The target is an HTH gntR-type domain-containing protein from Rhodospirillales.

Target sequence: MYADIPRLVFPTVLDASGGVPLRVQVREGLLAAIGDGRLPPESQLPTMRELAAHLSIDLNTVQRAYAELERLGAIETRRGRGSFVSSAPPLPDPDVRRAQTEACAAAAIAMARAQGLMPEDVARTMLEFLQGNQ
Starting binder: PSEAALRAFERLIWRLFRDNAAEAREDFREFRRRRGDDDDDDPDDDALDDLFDSALYALFRLFRHLFSRRSQ

Structure prediction before any mutation:
């Protein structure tokens, strides 16, 4: 059950080459799965060692990600039983959601300009993809 | 798409991020300081970097999802 979490939550292999720390990838992958219901409330997570082994990453990386998830209230550690998705995971803070959206937009704009593209054309194309234009 | 095609696409996206993220990170820091931080003296760069890193990973997951939905 929790042995399948790496395939349910993460791509084939985590990759730090793009500058996103593996800790952030673990944290955000689990947060996304909790938020969209792939990991329902009260479900059990792998132990930190099991997840580190499955992802072939350092135990410290997973420990930091789990600690951050616990601080956010998304997971809880139950002594002798492991880590579990919170019974009532916190809803995303609207201000944090807006800041994240702004960060995504800034990143997309900068990358378009670096490739010699007009950000407006990229934005229009993204909207077409989302609307299923075709 | 095949697993090999998906893996190659993932590498392409990570390479794009690696080559461009430093400039994008600086633009994001400036945007945040101007839009939401007029009353703040000195925003925490570590917090802004963490937020930017989470956004990059969200973009990676979105691009991977869109690529995976292709009928070919």
């Amino acid at each position: 059950m929790y042995a399948d979490i790496p395939r349910l939550v993460f791509p084939t292999v985590l990759d730090a080459s793009g500058g996103v720390p593996l800790r952030v990838q673990v944290r955000e992958g689990l947060l996304a799965a909790i938020g969209d219901g792939r990991l329902p409330p009260e479900s059990q997570l792998p132990t930190m060692r099991e997840l580190a082994a499955h992802l072939s990453i350092d135990l410290n990386t997973v420990q930091r990600a789990y600690a951050e998830l616990e601080r956010l209230g998304a997971i809880e550690t139950r002594r002798g039983r492991g880590s579990f998705v919170s019974s009532a995971p916190p809803l995303p803070d609207p201000d944090v959601r807006r800041a994240q959206t702004e960060a995504c937009a800034a990143a997309a704009i900068a990358m378009a300009r670096a490739q010699g593209l007009m950000p407006e054309d990229v934005a229009r194309t993204m909207l077409e993809f989302l609307q299923g234009n075709q | 798409p095949s697993e090999a095609a998906l893996r190659a696409f993932e590498r392409l996206i990570w390479r794009l991020f690696r080559d461009n993220a430093a400039e994008a990170r600086e633009d994001f820091r400036e945007f945040r300081r101007r839009r939401g931080d007029d009353d703040d003296d000195d925003p925490d760069d570590d917090a802004l970097d963490d937020l930017f890193d989470s956004a990059l990973y969200a973009l990676f997951r979105l691009f991977r999802h869109l690529f995976s939905r292709r009928s070919q």

Every structure and outcome on this page was computed by a structure prediction model, not measured, and may not reflect real binding.

## Variant 1: positions 18 and 55

Scored the variant with R to K at position 18 and A to P at position 55; the predicted verdict was strongly detrimental. In the starting design, R18 on helix 1 touched the target's S17, and A55 on helix 2 sat against the target's A103 and C104. With both replacements the model could no longer place the complex reliably. Proline fits poorly inside a helix, which may have contributed, but the two edits were not separated. The starting design remained the incumbent.

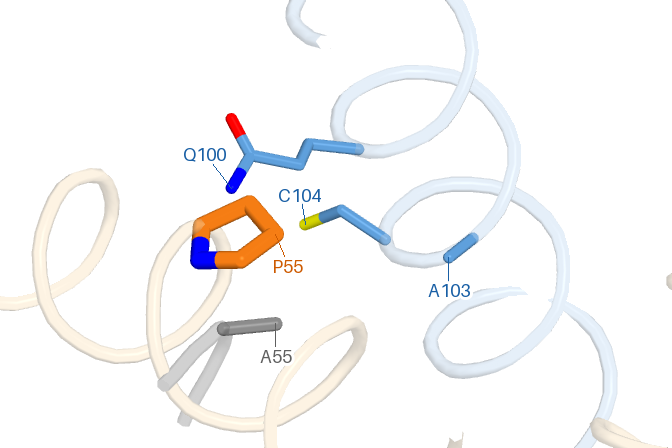
A to P at position 55 near target residues Q100, A103 and C104, with the old side chain in gray, the new one in orange and the target in blue. The close-ups each come from a single predicted structure, whose polar contacts are dashed; some don't hold up in repeat predictions, and the text doesn't count them.

## Variant 2: positions 35, 56, 57 and 59

The way I see it, the set of R to A at position 35, L to I at position 56, Y to I at position 57 and L to F at position 59 was a large predicted loss for binding. On helix 1, R35 had paired with the target's E102, a salt bridge alanine cannot form. On helix 2, L56 had touched V20, Y57 had covered Q25 and E28, and L59 had rested on C104. No trustworthy arrangement came back, so blame cannot be assigned among the four. The incumbent stayed.

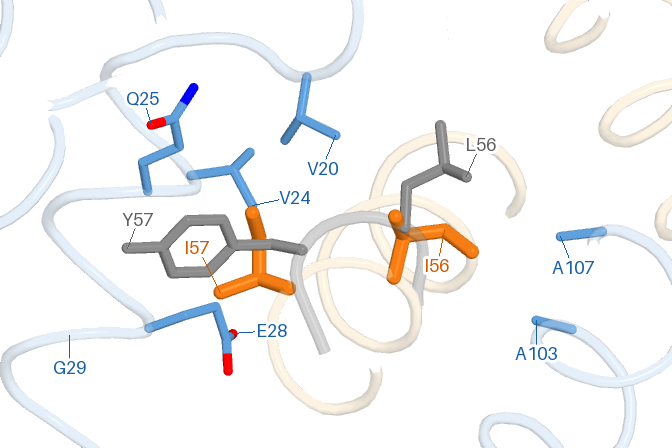
Y to I at position 57 and L to I at position 56, with target residues V20, V24, Q25, E28, G29, A103 and A107.

## Variant 3: positions 51 and 53

Introducing L to Q at position 51 and D to L at position 53 into the binder lowered its predicted affinity for the target. Both positions are on helix 2. L51 had lain against the target's A99 and Q100, while Q51 held no lasting contact, plausibly because a polar side chain gains less beside alanine. L53 kept P21 but lost V24. S54 gained hydrogen bonds to R27 and E28, yet F28, F52 and F60 each lost a contact. Neither edit was kept.

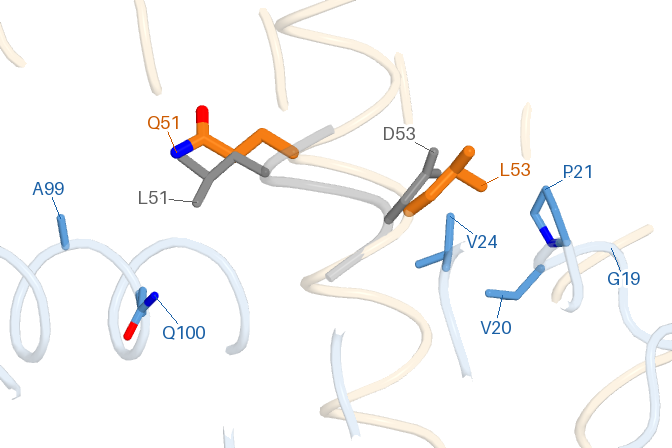
D to L at position 53 and L to Q at position 51, with target residues G19, V20, P21, V24, A99 and Q100.

## Variant 4: positions 10, 50, 57 and 58

Probably, E to D at position 10, D to E at position 50, Y to I at position 57 and A to R at position 58 left the binder binding the target more tightly, as modelled. On helix 1, D10 settled on T12, where E10 had made only glancing contact. The rest are on helix 2. E50 preserved the salt bridges to R23 and R27, despite lying near the like-charged E68. I57 exchanged Q25 for V20 and kept E28. R58 gained a salt bridge with E28, a natural pairing of opposite charges and perhaps part of the gain. All four were carried forward as the new incumbent, though their separate shares are unknown.

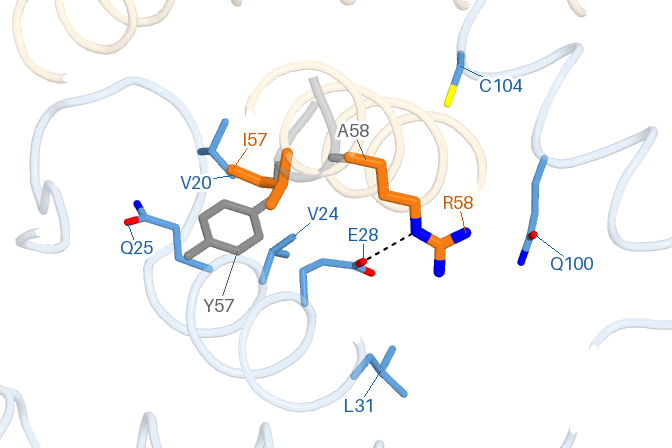
Y to I at position 57 and A to R at position 58, with target residues V20, V24, Q25, E28, L31, Q100 and C104.

## Variant 5: positions 50 and 58

With E to W at position 50 and R to N at position 58 made in this binder, predicted binding to the target went down sharply. Both replacements are on helix 2. W50 leaned on R27 and L72 but gave up the salt bridges to R23 and R27. N58 held E28 by a hydrogen bond alone. Losing charge at both places is a likely reason for the drop. The incumbent was unchanged.

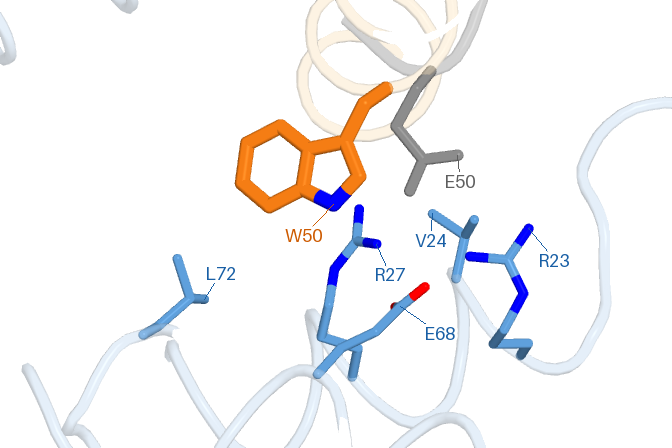
E to W at position 50, with target residues R23, V24, R27, E68 and L72.

## Variant 6: positions 24, 55, 58 and 70

There was reason to expect that A to I at position 24, A to G at position 55, R to A at position 58 and R to A at position 70 made binding to the target much weaker. On helix 1, I24 touched A107 and A110 but lost M111. On helix 2, G55 had only faint contact with A103 and C104, and A58 lost the salt bridge with E28. Position 70, in the tail, had no steady contact either way. The smaller, uncharged side chains on helix 2 may explain part of the loss. Nothing was carried forward.

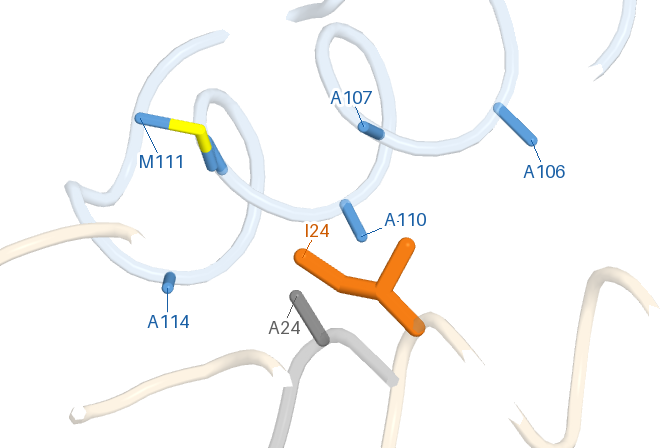
A to I at position 24, with target residues A106, A107, A110, M111 and A114.

## Variant 7: positions 31 and 66

Scored the variant with F to K at position 31 and L to W at position 66; the predicted verdict was strongly detrimental. F31 on helix 1 had packed against A106. K31 lost that contact and came near R113, whose matching positive charge probably made the spot unfavorable. On helix 2, W66 stayed against L130 just as L66 had, so its contacts do not explain the fall. The incumbent stood.

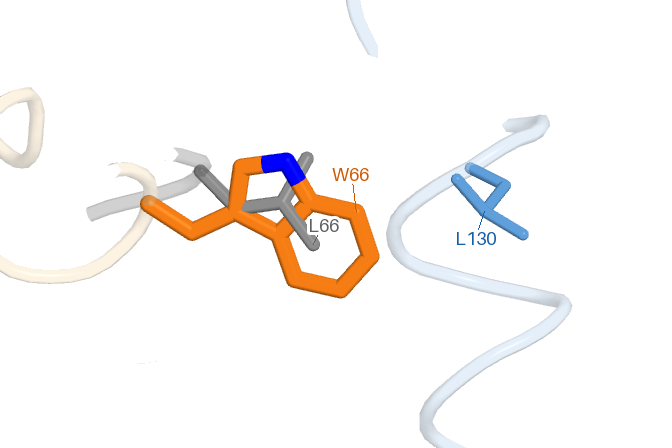
L to W at position 66 beside target residue L130.

## Variant 8: positions 47, 53, 54 and 59

The way I see it, the combination of A to D at position 47, D to A at position 53, S to P at position 54 and L to F at position 59 was a large predicted loss for binding. All four are on helix 2. A47 had no steady contact, D53 touched V20, P21 and V24, S54 hydrogen-bonded to R27 and E28, and L59 packed on C104, A107 and A108. The model lost any dependable placement. Proline at 54 may have disturbed the helix, but no edit was isolated. The incumbent held.

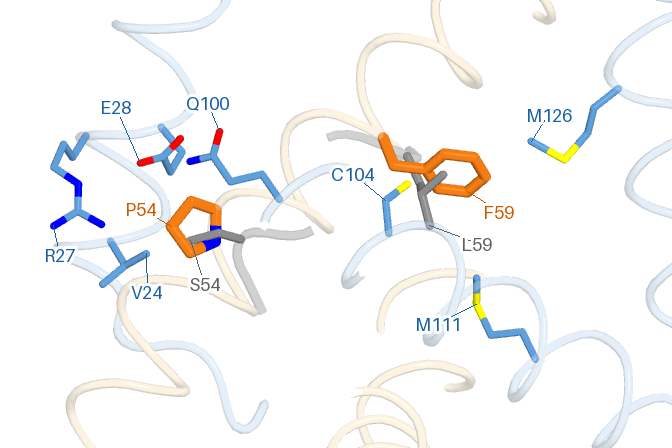
L to F at position 59 and S to P at position 54, with target residues V24, R27, E28, Q100, C104, M111 and M126.

## Variant 9: positions 25, 53, 58 and 63

Introducing R to S at position 25, D to G at position 53, R to I at position 58 and F to Y at position 63 into the binder lowered its predicted affinity for the target sharply. On helix 1, S25 lost the hydrogen bond to the backbone of G19. On helix 2, G53 and Y63 kept only weak contact where D53 had met V20, P21 and V24 and F63 had met M126. I58 moved to C104 and, being uncharged, could not replace the salt bridge with E28, a probable cost. No edit was retained.

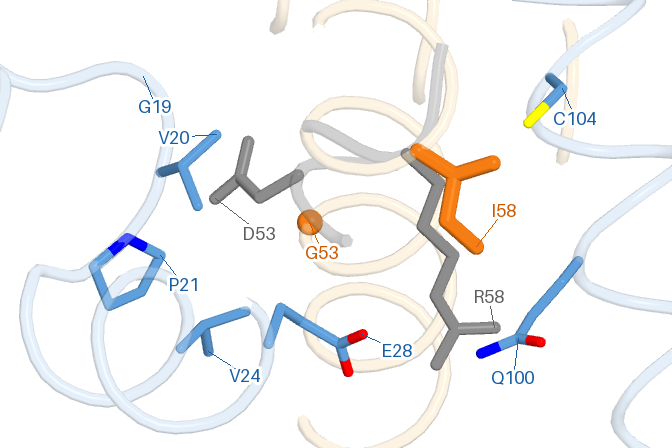
D to G at position 53 and R to I at position 58, with target residues G19, V20, P21, V24, E28, Q100 and C104.

## Variant 10: positions 18, 21, 32 and 61

Probably, R to F at position 18, A to M at position 21, R to G at position 32 and R to K at position 61 left the binder binding the target far less tightly, as modelled. On helix 1, F18 still touched D15 but lost its salt bridge, a likely penalty for removing the positive charge. M21 gained G19, while position 32 had little contact to lose. On helix 2, K61 loosened its hold on A32. N20 also lost M111 and Q115. The incumbent remained.

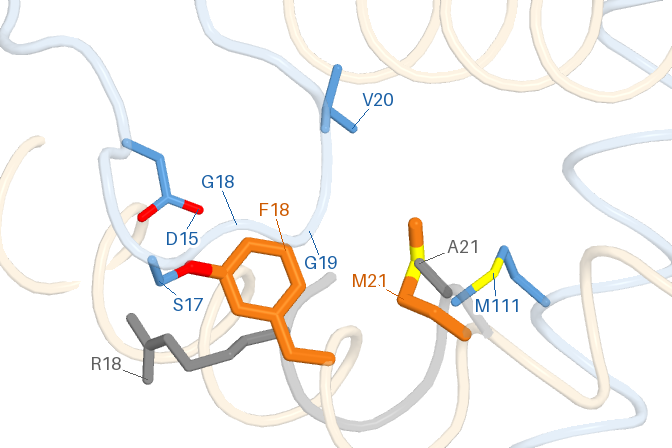
R to F at position 18 and A to M at position 21, with target residues D15, S17, G18, G19, V20 and M111.

## Variant 11: positions 16, 27, 52 and 58

With L to F at position 16, D to L at position 27, F to N at position 52 and R to A at position 58 made in this binder, predicted binding to the target went down sharply. On helix 1, L16 had made slight contact, and D27 had touched A110 and bridged to R113. On helix 2, F52 had covered A107 and M111, and R58 had paired with E28. No reliable complex emerged. Removing two charged partners and a greasy aromatic ring is a plausible cause, though unresolved. The incumbent stayed in place.

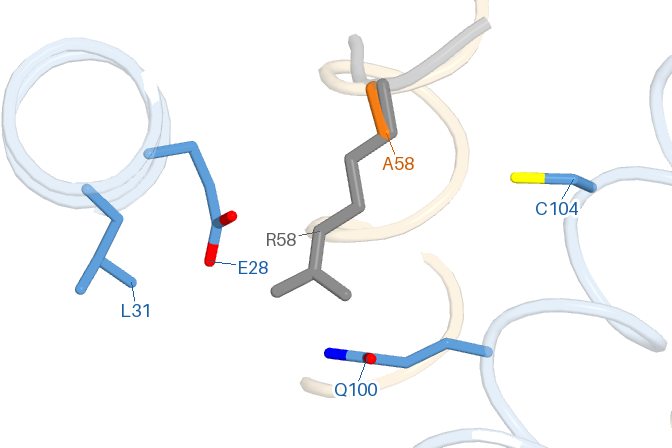
R to A at position 58, with target residues E28, L31, Q100 and C104.

## Variant 12: positions 10, 27, 53 and 57

There was reason to expect that D to N at position 10, D to L at position 27, D to E at position 53 and I to S at position 57 made binding to the target much weaker. On helix 1, N10 lost T12, and L27 exchanged A110 and the R113 salt bridge for A106 and I109. On helix 2, E53 gained a salt bridge with R23, but S57 lost V20, perhaps because serine is smaller and more polar. The whole binder shifted, and W14 and F17 lost contacts. The edits were dropped.

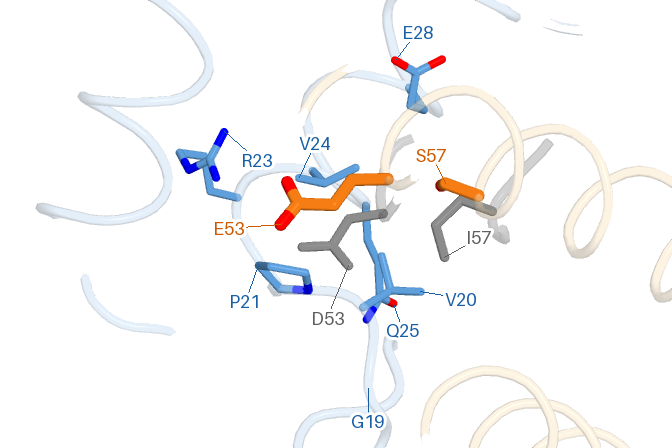
D to E at position 53 and I to S at position 57, with target residues G19, V20, P21, R23, V24, Q25 and E28.

## Variant 13: positions 14, 28, 64 and 70

Scored the variant with W to R at position 14, F to L at position 28, R to Q at position 64 and R to Q at position 70; the predicted verdict was strongly detrimental. On helix 1, W14 had rested on D15 and Q25, and F28 had filled a patch of A103, A106 and A107. On helix 2, R64 had touched T12; R70 in the tail had no steady contact. No credible placement survived. Losing two aromatic side chains may have mattered, but the edits were not tested apart. The incumbent was kept.

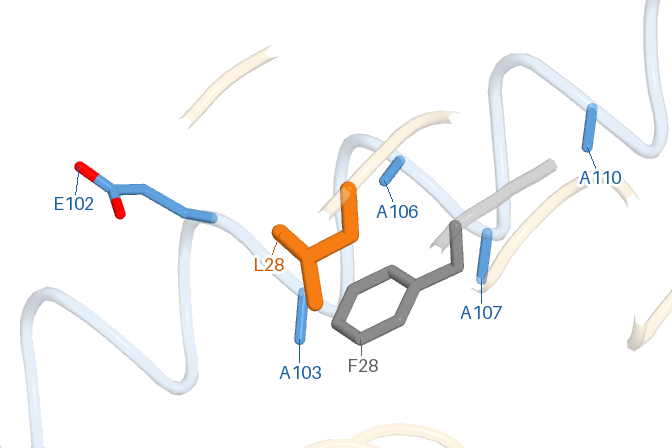
F to L at position 28, with target residues E102, A103, A106, A107 and A110.

## Variant 14: positions 17, 51, 52 and 53

The way I see it, the group of F to L at position 17, L to I at position 51, F to Q at position 52 and D to W at position 53 was a large predicted loss for binding. On helix 1, L17 stayed on M111. On helix 2, I51 moved from A103 to A99 and Q100, and W53 kept V20, P21 and V24. Q52, however, lost A107 and M111, as might be expected of a polar side chain at a greasy surface. The incumbent continued.

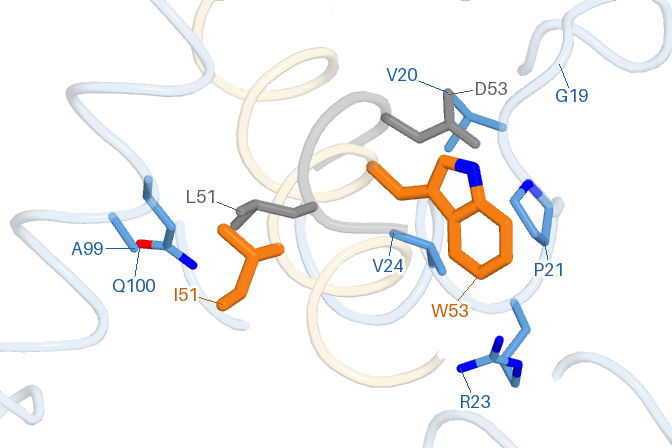
D to W at position 53 and L to I at position 51, with target residues G19, V20, P21, R23, V24, A99 and Q100.

## Variant 15: positions 32 and 53

Introducing R to I at position 32 and D to A at position 53 into the binder raised its predicted affinity for the target. On helix 1, I32 touched A106 only lightly, much as R32 had touched A103. On helix 2, A53 kept V24 but gave up V20 and P21. Elsewhere, R35 regained its salt bridge with E102, L56 met V20, and R58 added a hydrogen bond to Q100. Those gains may outweigh the lost contacts, but the pair was not split. Both replacements joined the incumbent.

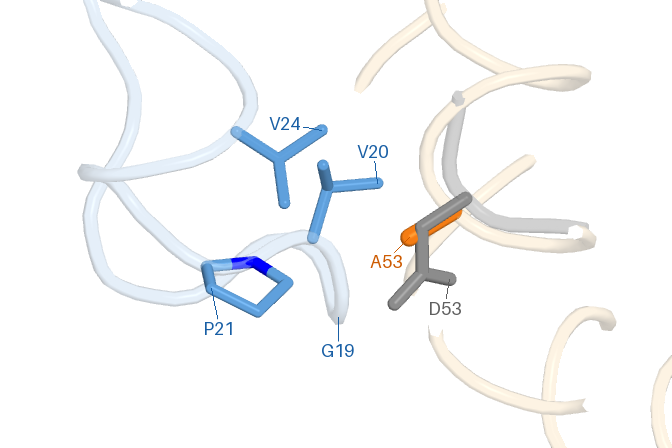
D to A at position 53, with target residues G19, V20, P21 and V24.

## Variant 16: positions 31, 35, 50 and 59

Probably, F to G at position 31, R to K at position 35, E to K at position 50 and L to I at position 59 left the binder binding the target far less tightly, as modelled. On helix 1, G31 lost A106, while K35 preserved the salt bridge with E102. On helix 2, I59 kept C104, A107 and A108, but K50 lost both salt bridges. Putting a positive charge near R23 and R27 was probably costly. The incumbent was not replaced.

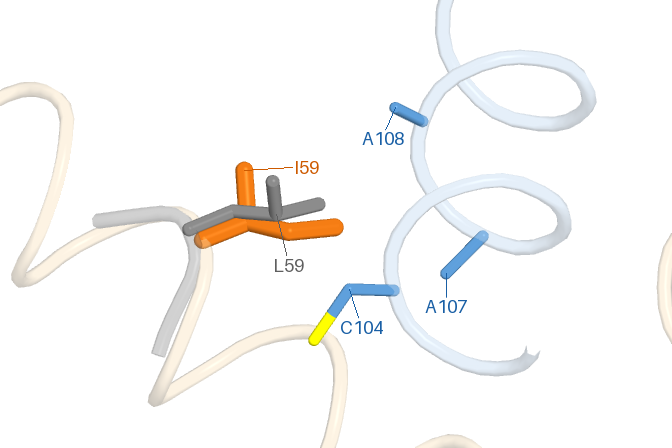
L to I at position 59, with target residues C104, A107 and A108.

## Variant 17: positions 13 and 59

With I to F at position 13 and L to F at position 59 made in this binder, predicted binding to the target went down sharply. On helix 1, position 13 had no steady contact before or after. On helix 2, F59 kept C104 and A108 but exchanged A107 for M126. D27 lost A110 and A55 lost C104, while F52 gained M111. The bulkier ring may have disturbed its neighbors, though the contacts do not settle it. Neither edit was adopted.

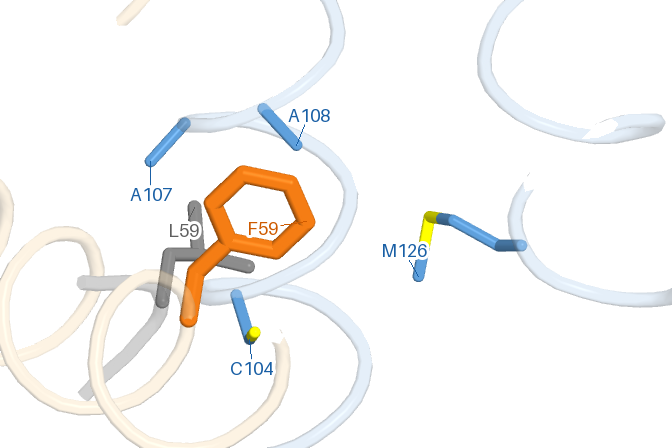
L to F at position 59, with target residues C104, A107, A108 and M126.

## The final design

The best design overall was the incumbent set by variant 15, predicted to be far better than the start. It carried D10, I32, E50, A53, I57 and R58.

Final binder: PSEAALRAFDRLIWRLFRDNAAEAREDFREFIRRRGDDDDDDPDDDALDELFASALIRLFRLFRHLFSRRSQ

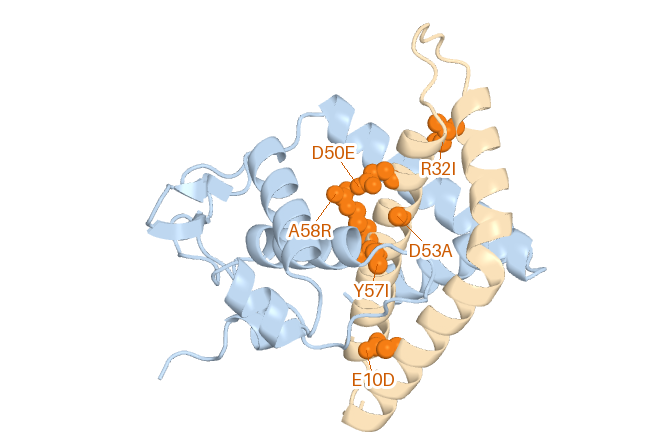
The whole final complex, with the target in pale blue, the binder in pale orange and the side chains that differ from the start as orange spheres.

## What this target wants from a binder

The predictions favor two helices with a greasy core and charged edges. On helix 1, F28 and F31 covered the target's alanine-rich stretch around A103 to A107, while F17 met M111. On helix 2, L51, F52, A55 and L59 worked the same stretch. They favor keeping aromatics at 28, 31 and 52, leucine at 51 and 59, and small alanine at 55. Every tested replacement at these positions sat in a losing variant, though always beside other edits.

Charge should match the target's. An acid at 50 suited R23 and R27, and arginine at 58 suited E28; variants that removed either charge lost. R18 facing D15, D27 facing R113 and R35 facing E102 look worth keeping too, on less certain evidence.

Position 57 accepted isoleucine against V20 and E28, and position 53 accepted alanine beside V24, each within a winning group. Both replacements also appeared in losing groups, so context matters. The predictions advise against proline at 54 or 55, polar side chains at 51 or 52, and a positive charge at 31 or 50. None of these warnings comes from an edit tested alone.